# Fitting a minibinder to a Streptomyces glutaredoxin domain

A site built mostly from loops poses a mixed chemical problem: exposed backbone groups need hydrogen-bond partners, while charged and aromatic side chains lie close together. The target here, a glutaredoxin domain-containing protein from Streptomyces, presents such a site to a 93-residue minibinder.

Target sequence: MLLAGVNSPPIFPRSISALEAQRRSAADGRPVVFWRPGCKYCVRLRIRLGRSARQVHWVNIWRDPAGSAAVRAANDGNETVPTVIVAGWPHTNPDPAWMREQLSRSA

Starting binder: LPRHLLVMTEMIDDNGEIKDAQVVHDTETKEVFALIPDDDGTETIHKVVSADKKIDKKGKEYLIIYLKIGKSYPFYVSPEYFDLVESWLKPLQ

The two are predicted to dock like this:
């Protein structure tokens, strides 16, 4: 039996609610990333961000119905992950180099 | 006591290509989801509405999984998990 669990190594920063992530993002200009446990594309994004992942607001949509709703709103009703919101605009699976540039601009 | 139980599967996509996918059981709601890769390095979570068991030409069991979006796909589940996944799907009838 496969169970949902933390991949090795445990690599995601602590997730927060969609409402909290959106509030923080509005204040600091940093991206919000919507993800789910077991998503290999979410893992790839996390790894490619490296240390910059600590500056991103992570929302686990399996723990937050508002997060799942936000993803569907951004993707024409589809619950597609990873999805990133930067300055109120959605980007599905964006380039990590582009994300790092966005973080540099907010500094 | 994880809420979501995942089984790794293979599926056949719209182009006839074999893809890695997942079937997920929400143990609280009893809903079943198929996690299907897109061509752009994302995946989409689809609610499953029903499934049919089939046998291919080589005698291998597989499932046709019907999605709420009105599409269906063949799913191949390893023998050690086939009965488990089928047990999640039977109540959806």
């Amino acid at each position: 039996m496969l169970l949902a669990g933390v991949n090795s190594p445990p690599i995601f920063p602590r997730s927060i609610s969609a409402l909290e992530a959106q509030r923080r993002s509005a204040a600091d200009g940093r991206p919000v990333v919507f993800w789910r446990p077991g998503c290999k594309y979410c893992v790839r994004l996390r790894i490619r961000l490296g240390r910059s992942a600590r500056q991103v607001h992570w929302v686990n949509i399996w723990r937050d119905p508002a997060g799942s709703a936000a993803v569907r709103a951004a993707n024409d009703g589809n619950e597609t992950v990873p999805t990133v919101i930067v300055a109120g605009w959605p980007h599905t699976n964006p380039d990590p180099a582009w994300m790092r540039e966005q973080l540099s601009r907010s500094a | 006591l994880p809420r979501h139980l995942l089984v790794m599967t293979e599926m056949i996509d719209d182009n006839g290509e074999i893809k890695d996918a997942q079937v997920v059981h929400d143990t609280e709601t009893k809903e079943v989801f198929a996690l299907i890769p897109d061509d752009d390095g994302t995946e989409t979570i689809h609610k499953v509405v029903s499934a049919d068991k089939k046998i291919d030409k080589k005698g291998k069991e597989y499932l046709i999984i019907y999605l709420k979006i009105g599409k269906s796909y063949p799913f191949y589940v390893s023998p050690e998990y086939f009965d488990l996944v089928e047990s999640w799907l039977k109540p959806l009838q």

All structures here are computed, so every effect on binding is a prediction rather than a measurement.

## Thr42 to Glu

Binder Thr42 sits in a loop against target Thr80, Val81 and Asn93. Modeled as Glu, it appears to impair binding. No reliable pose emerges, but a longer, charged side chain may fit poorly here. Thr42 stays.

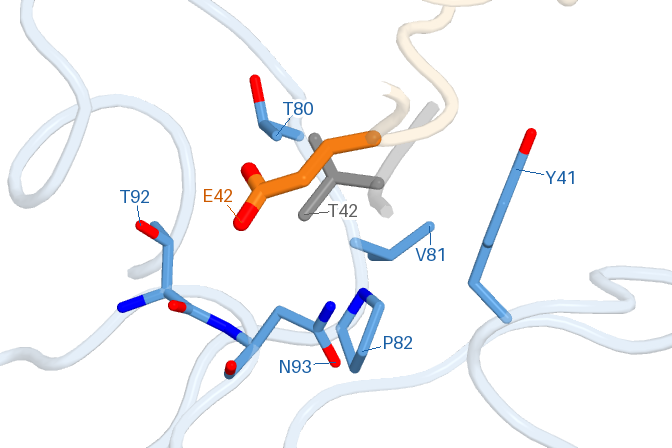
Thr42 to Glu, overlaid on the earlier pose, with the old side chain gray, the new one orange and target residues, including Thr80, Val81 and Asn93, blue. In every panel, a dashed line is a polar contact in that particular model; the text counts only contacts that most of the models share.

## Leu6 to Gln

Leu6, in the binder's first strand, rests on target Trp62. The Gln variant is classed as affinity-enhancing in the prediction and is carried forward. Gln6 still meets Trp62, pairs backbones with target Leu3 and hydrogen-bonds to target Arg36, replacing binder Gln22 in that role. Its amide probably suits this partly polar patch.

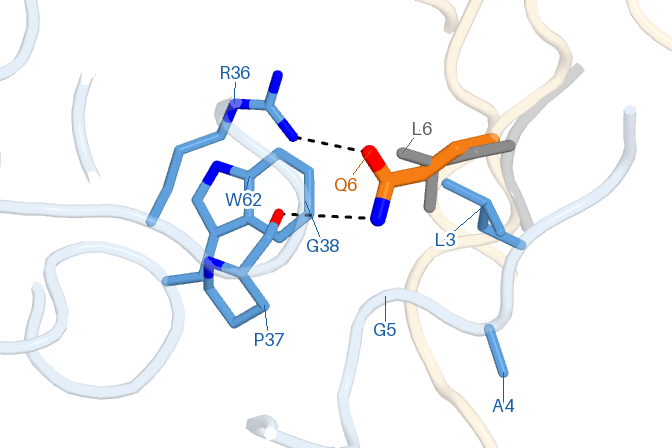
Leu6 to Gln, with target Leu3, Arg36 and Trp62.

## Leu35 to Gln

Leu35, in the binder's third strand, lies against target Arg36. If it becomes Gln, binding is expected to go down. Gln35 only grazes Arg36 and, despite gains elsewhere, the backbone bond from binder Ile45 to target Glu79 disappears, suggesting a less favorable seating. Leu35 stays.

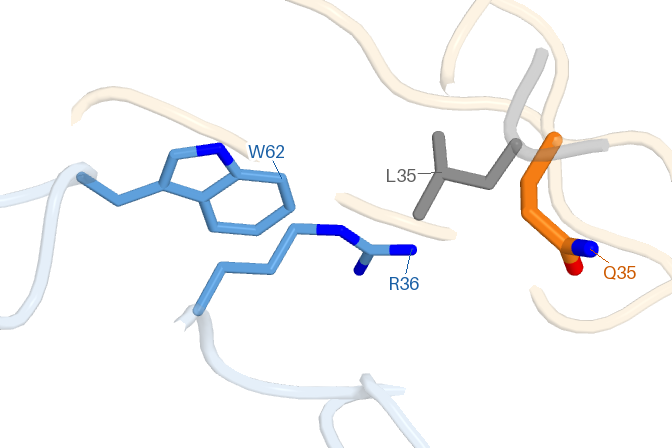
Leu35 to Gln, with target Arg36 and Trp62.

## Met8 to Glu

Binder Met8, in the first strand, touches target Met1 and shares a backbone hydrogen bond with it. Calculations indicate that Glu favors complex formation, and the edit is kept. Both interactions persist, so the contacts do not explain the gain.

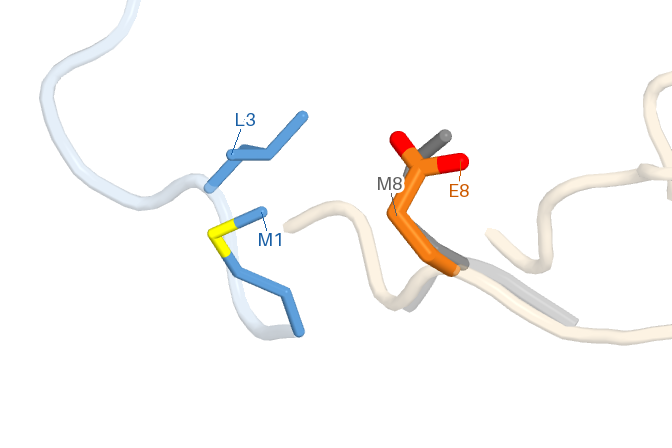
Met8 to Glu, with target Met1 and Leu3.

## Thr42 to Ser

Binder Thr42 now contacts target Thr80, Val81, Pro82 and Asn93. Ser is modeled in its place and appears to enhance binding, so it is retained. It only brushes these residues, while binder Asp40 gains a hydrogen bond to target Thr92. Losing a methyl group may let the loop settle more comfortably.

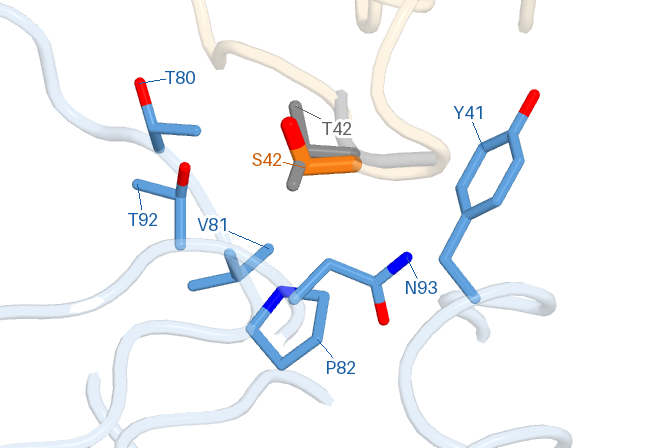
Thr42 to Ser, with target Thr80, Val81, Pro82, Thr92 and Asn93.

## Glu43 to Arg

Glu43, in the binder's fourth strand, forms a salt bridge with target Arg36, lies against Cys39, Tyr41 and Val81, and pairs backbones with Val81. The Arg variant is predicted to be strongly affinity-reducing and is dropped. It has no dependable pose, plausibly because the salt bridge gives way to repulsion between positive charges.

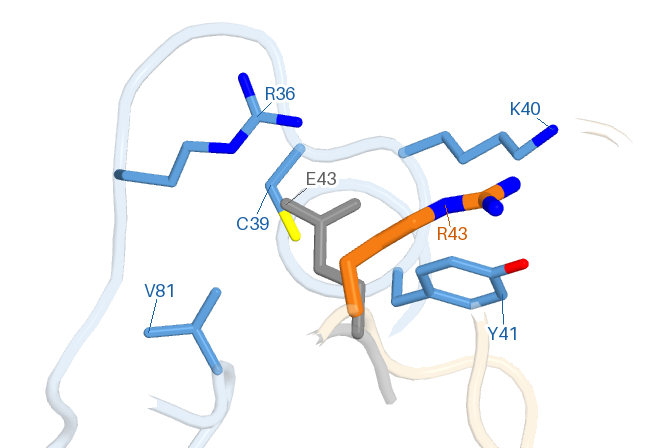
Glu43 to Arg, overlaid on the earlier pose, with target Arg36, Cys39, Tyr41 and Val81.

## Gln6 to Met

Binder Gln6 hydrogen-bonds to target Arg36 and the backbone of Gly38. With Met here, predicted binding goes down. Met6 touches target Leu3, Gly38 and Trp62 and pairs backbones with Leu3, but this apparently cannot replace the amide's hydrogen bonds. Gln6 stays.

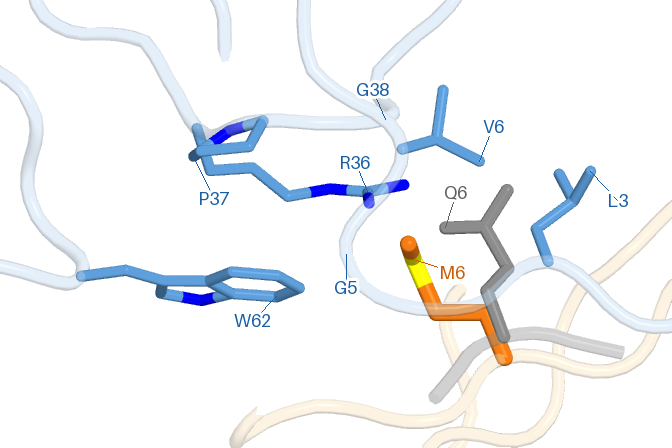
Gln6 to Met, with target Leu3, Arg36, Gly38 and Trp62.

## Asp38 to Asn

Binder Asp38, in a loop, scarcely reaches target Thr80. Calculations indicate that Asn favors the complex, and it joins the best design so far. Asn38 is just as peripheral, although binder Gln6 gains contact with target Gly38. Removing a charge may help, but the local contacts offer no clear explanation.

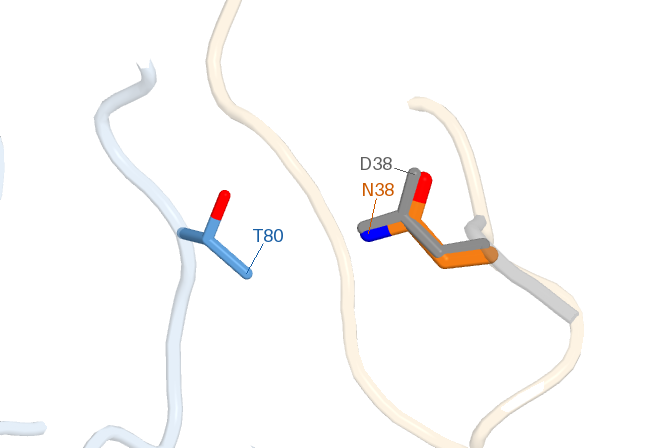
Asp38 to Asn, with target Thr80.

## His4 to Tyr and Gln6 to Ile

In the binder's first strand, His4 rests on target Trp62, while Gln6 bonds to target Leu3, Arg36 and Gly38. Modeled together, Tyr4 and Ile6 appear to impair binding, and neither is kept. Both touch Trp62, and Tyr4 adds target Gly5 and Val6. Ile6 keeps the Leu3 bond but loses the other two. That loss is a plausible cause, though this variant cannot separate the edits.

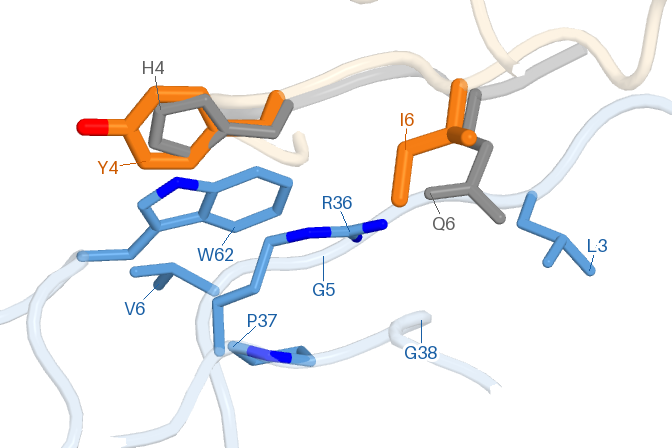
His4 to Tyr and Gln6 to Ile, with target Leu3, Val6, Arg36, Gly38 and Trp62.

## Glu8 to Arg

Binder Glu8 lies against target Met1. The Arg variant is predicted to be roughly affinity-neutral, so Glu8 remains. Arg8 skims target Met1 and Leu3, and binder Gln6 shifts a hydrogen bond from the target's Gly38 backbone to Pro37. Tolerance of charge reversal suggests that position 8 needs no particular charge.

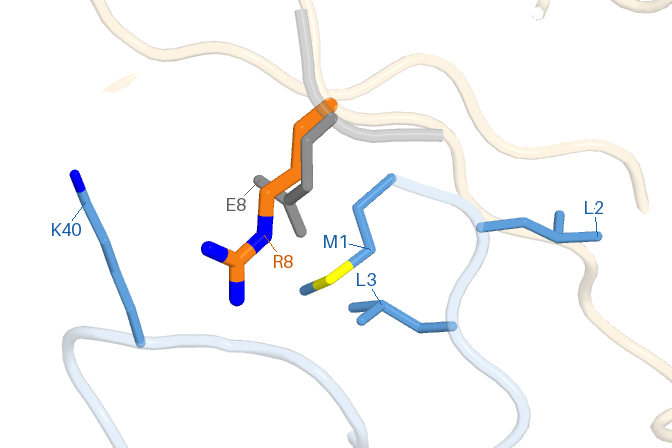
Glu8 to Arg, with target Met1, Leu3 and Lys40.

## His4 to Tyr

Binder His4 contacts target Trp62. If Tyr is introduced alone, binding is expected to stay about flat, and His4 remains. Tyr4 touches target Val6 and Trp62 and bonds to the Trp62 backbone, perhaps offset by binder Glu8 losing target Met1. This points to Ile6 as the likelier liability in the paired edit.

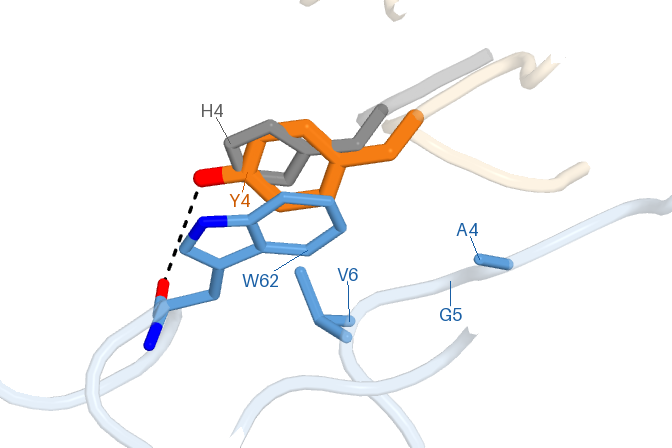
His4 to Tyr, with target Val6 and Trp62.

## Glu43 to Asp

Binder Glu43 holds its salt bridge to target Arg36 and its contacts with Cys39, Tyr41 and Val81. Calculations indicate that Asp strongly disfavors the complex, so Glu43 stays. No trustworthy pose results. Asp keeps the charge but is one methylene shorter, suggesting that reach matters in this design.

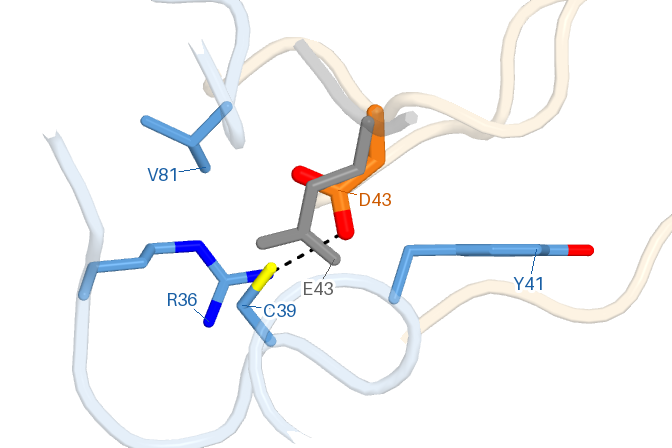
Glu43 to Asp, with target Arg36, Cys39, Tyr41 and Val81.

## Ser42 to Asn

Binder Ser42 lightly touches target Tyr41, Thr80, Val81, Pro82 and Asn93. Modeling Asn here appears to impair binding, and Ser42 stays. Asn42 meets Thr80 and bonds to the target's Thr92 backbone, but other interactions vanish, including the bond from binder Gly41 to Asn93. A larger residue probably displaces the loop.

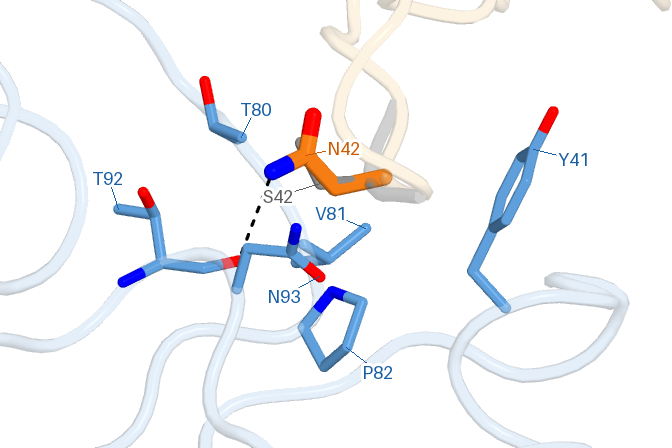
Ser42 to Asn, with target Thr80, Thr92 and Asn93.

## Leu35 to Ala and Asp40 to Asn

Binder Leu35 lies against target Arg36, while the binder's loop residue Asp40 bonds to target Thr92 and Asn93. The variant with Ala35 and Asn40 is predicted to be affinity-enhancing, and both edits are kept. Ala35 hardly reaches Arg36, which binder Ile45 now contacts. Asn40 keeps only the backbone bond to Asn93. Extra room around Arg36 or a less negative loop could help, but neither edit can be credited alone.

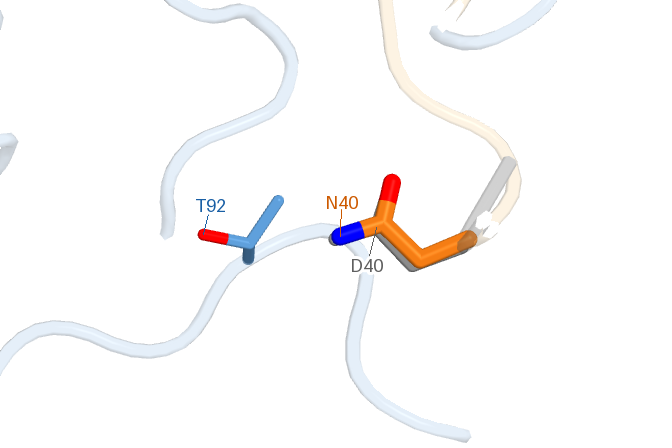
Asp40 to Asn, with target Thr92.

## Glu43 to Asp alongside Ala35 and Asn40

In the best design so far, Glu43 still engages target Arg36, Cys39, Tyr41 and Val81. If it becomes Asp, predicted binding stays about flat, and Glu43 is retained. Asp43 preserves the salt bridge, the Tyr41 contact and the Val81 backbone bond. The same edit was very costly earlier, so the changes at positions 35 and 40 may let a shorter acid reach Arg36.

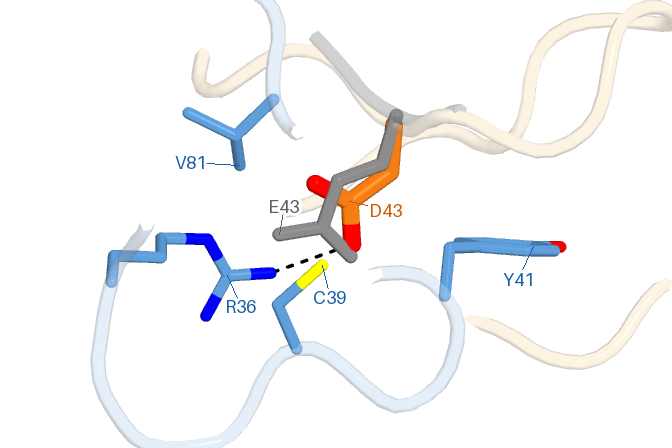
Glu43 to Asp, with target Arg36, Cys39, Tyr41 and Val81.

## Thr44 to Tyr

Thr44, in the binder's fourth strand, touches target Asn78 and hydrogen-bonds to Thr80. Calculations indicate that Tyr disfavors the complex, so Thr44 stays. Tyr44 touches both residues but loses the hydrogen bond, and the salt bridge from binder Asp20 to target Lys40 breaks. The bulky ring probably cannot place its hydroxyl where threonine does.

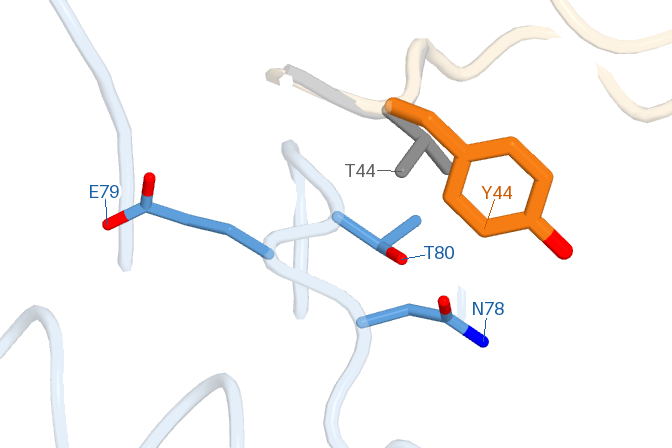
Thr44 to Tyr, with target Asn78, Glu79 and Thr80.

## The combined edits

The best design overall carries Leu6 to Gln, Met8 to Glu, Leu35 to Ala, Asp38 to Asn, Asp40 to Asn and Thr42 to Ser. Its predicted binding is far better than that of the start, and its interface is modeled with confidence.

Final binder: LPRHLQVETEMIDDNGEIKDAQVVHDTETKEVFAAIPNDNGSETIHKVVSADKKIDKKGKEYLIIYLKIGKSYPFYVSPEYFDLVESWLKPLQ

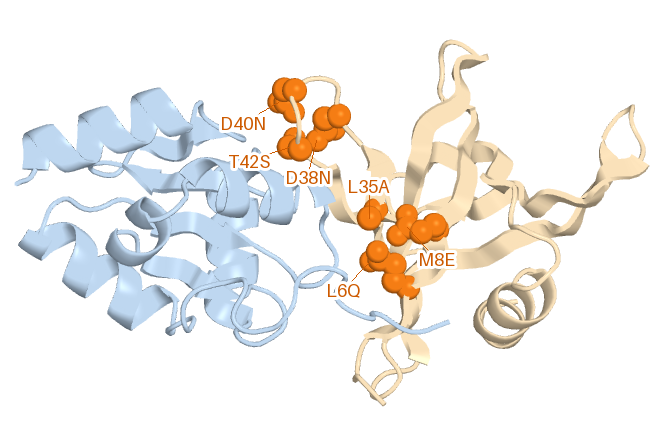
The whole final complex, with the target pale blue, the binder pale orange and side chains that differ from the start as orange spheres.

## What this target asks of a binder

The predictions favor an interface organized around target Arg36, which receives a salt bridge from binder Glu43, a hydrogen bond from Gln6 and nonpolar contact from Ile45. The binder's fourth strand pairs with the backbone of target Glu79 and Val81, while binder Thr44 offers a compact hydroxyl to target Thr80. Around this center, binder His4 and Val24 cover target Trp62, binder Pro37 meets target Tyr41, and binder Asp20 pairs with target Lys40.

In the binder's loop, the models prefer a small Ser42 and a neutral Asn38, with the backbone at 40 and 41 bonding to target Asn93. Ala35 and Asn40 are favored as a pair, while position 4 accepts His or Tyr and position 8 accepts Glu or Arg. The predictions argue against nonpolar residues at 6, Gln at 35, larger residues at 42, Tyr at 44 and especially Arg at 43. There, Glu is the safer acid, since Asp is tolerated only in the design carrying Ala35 and Asn40.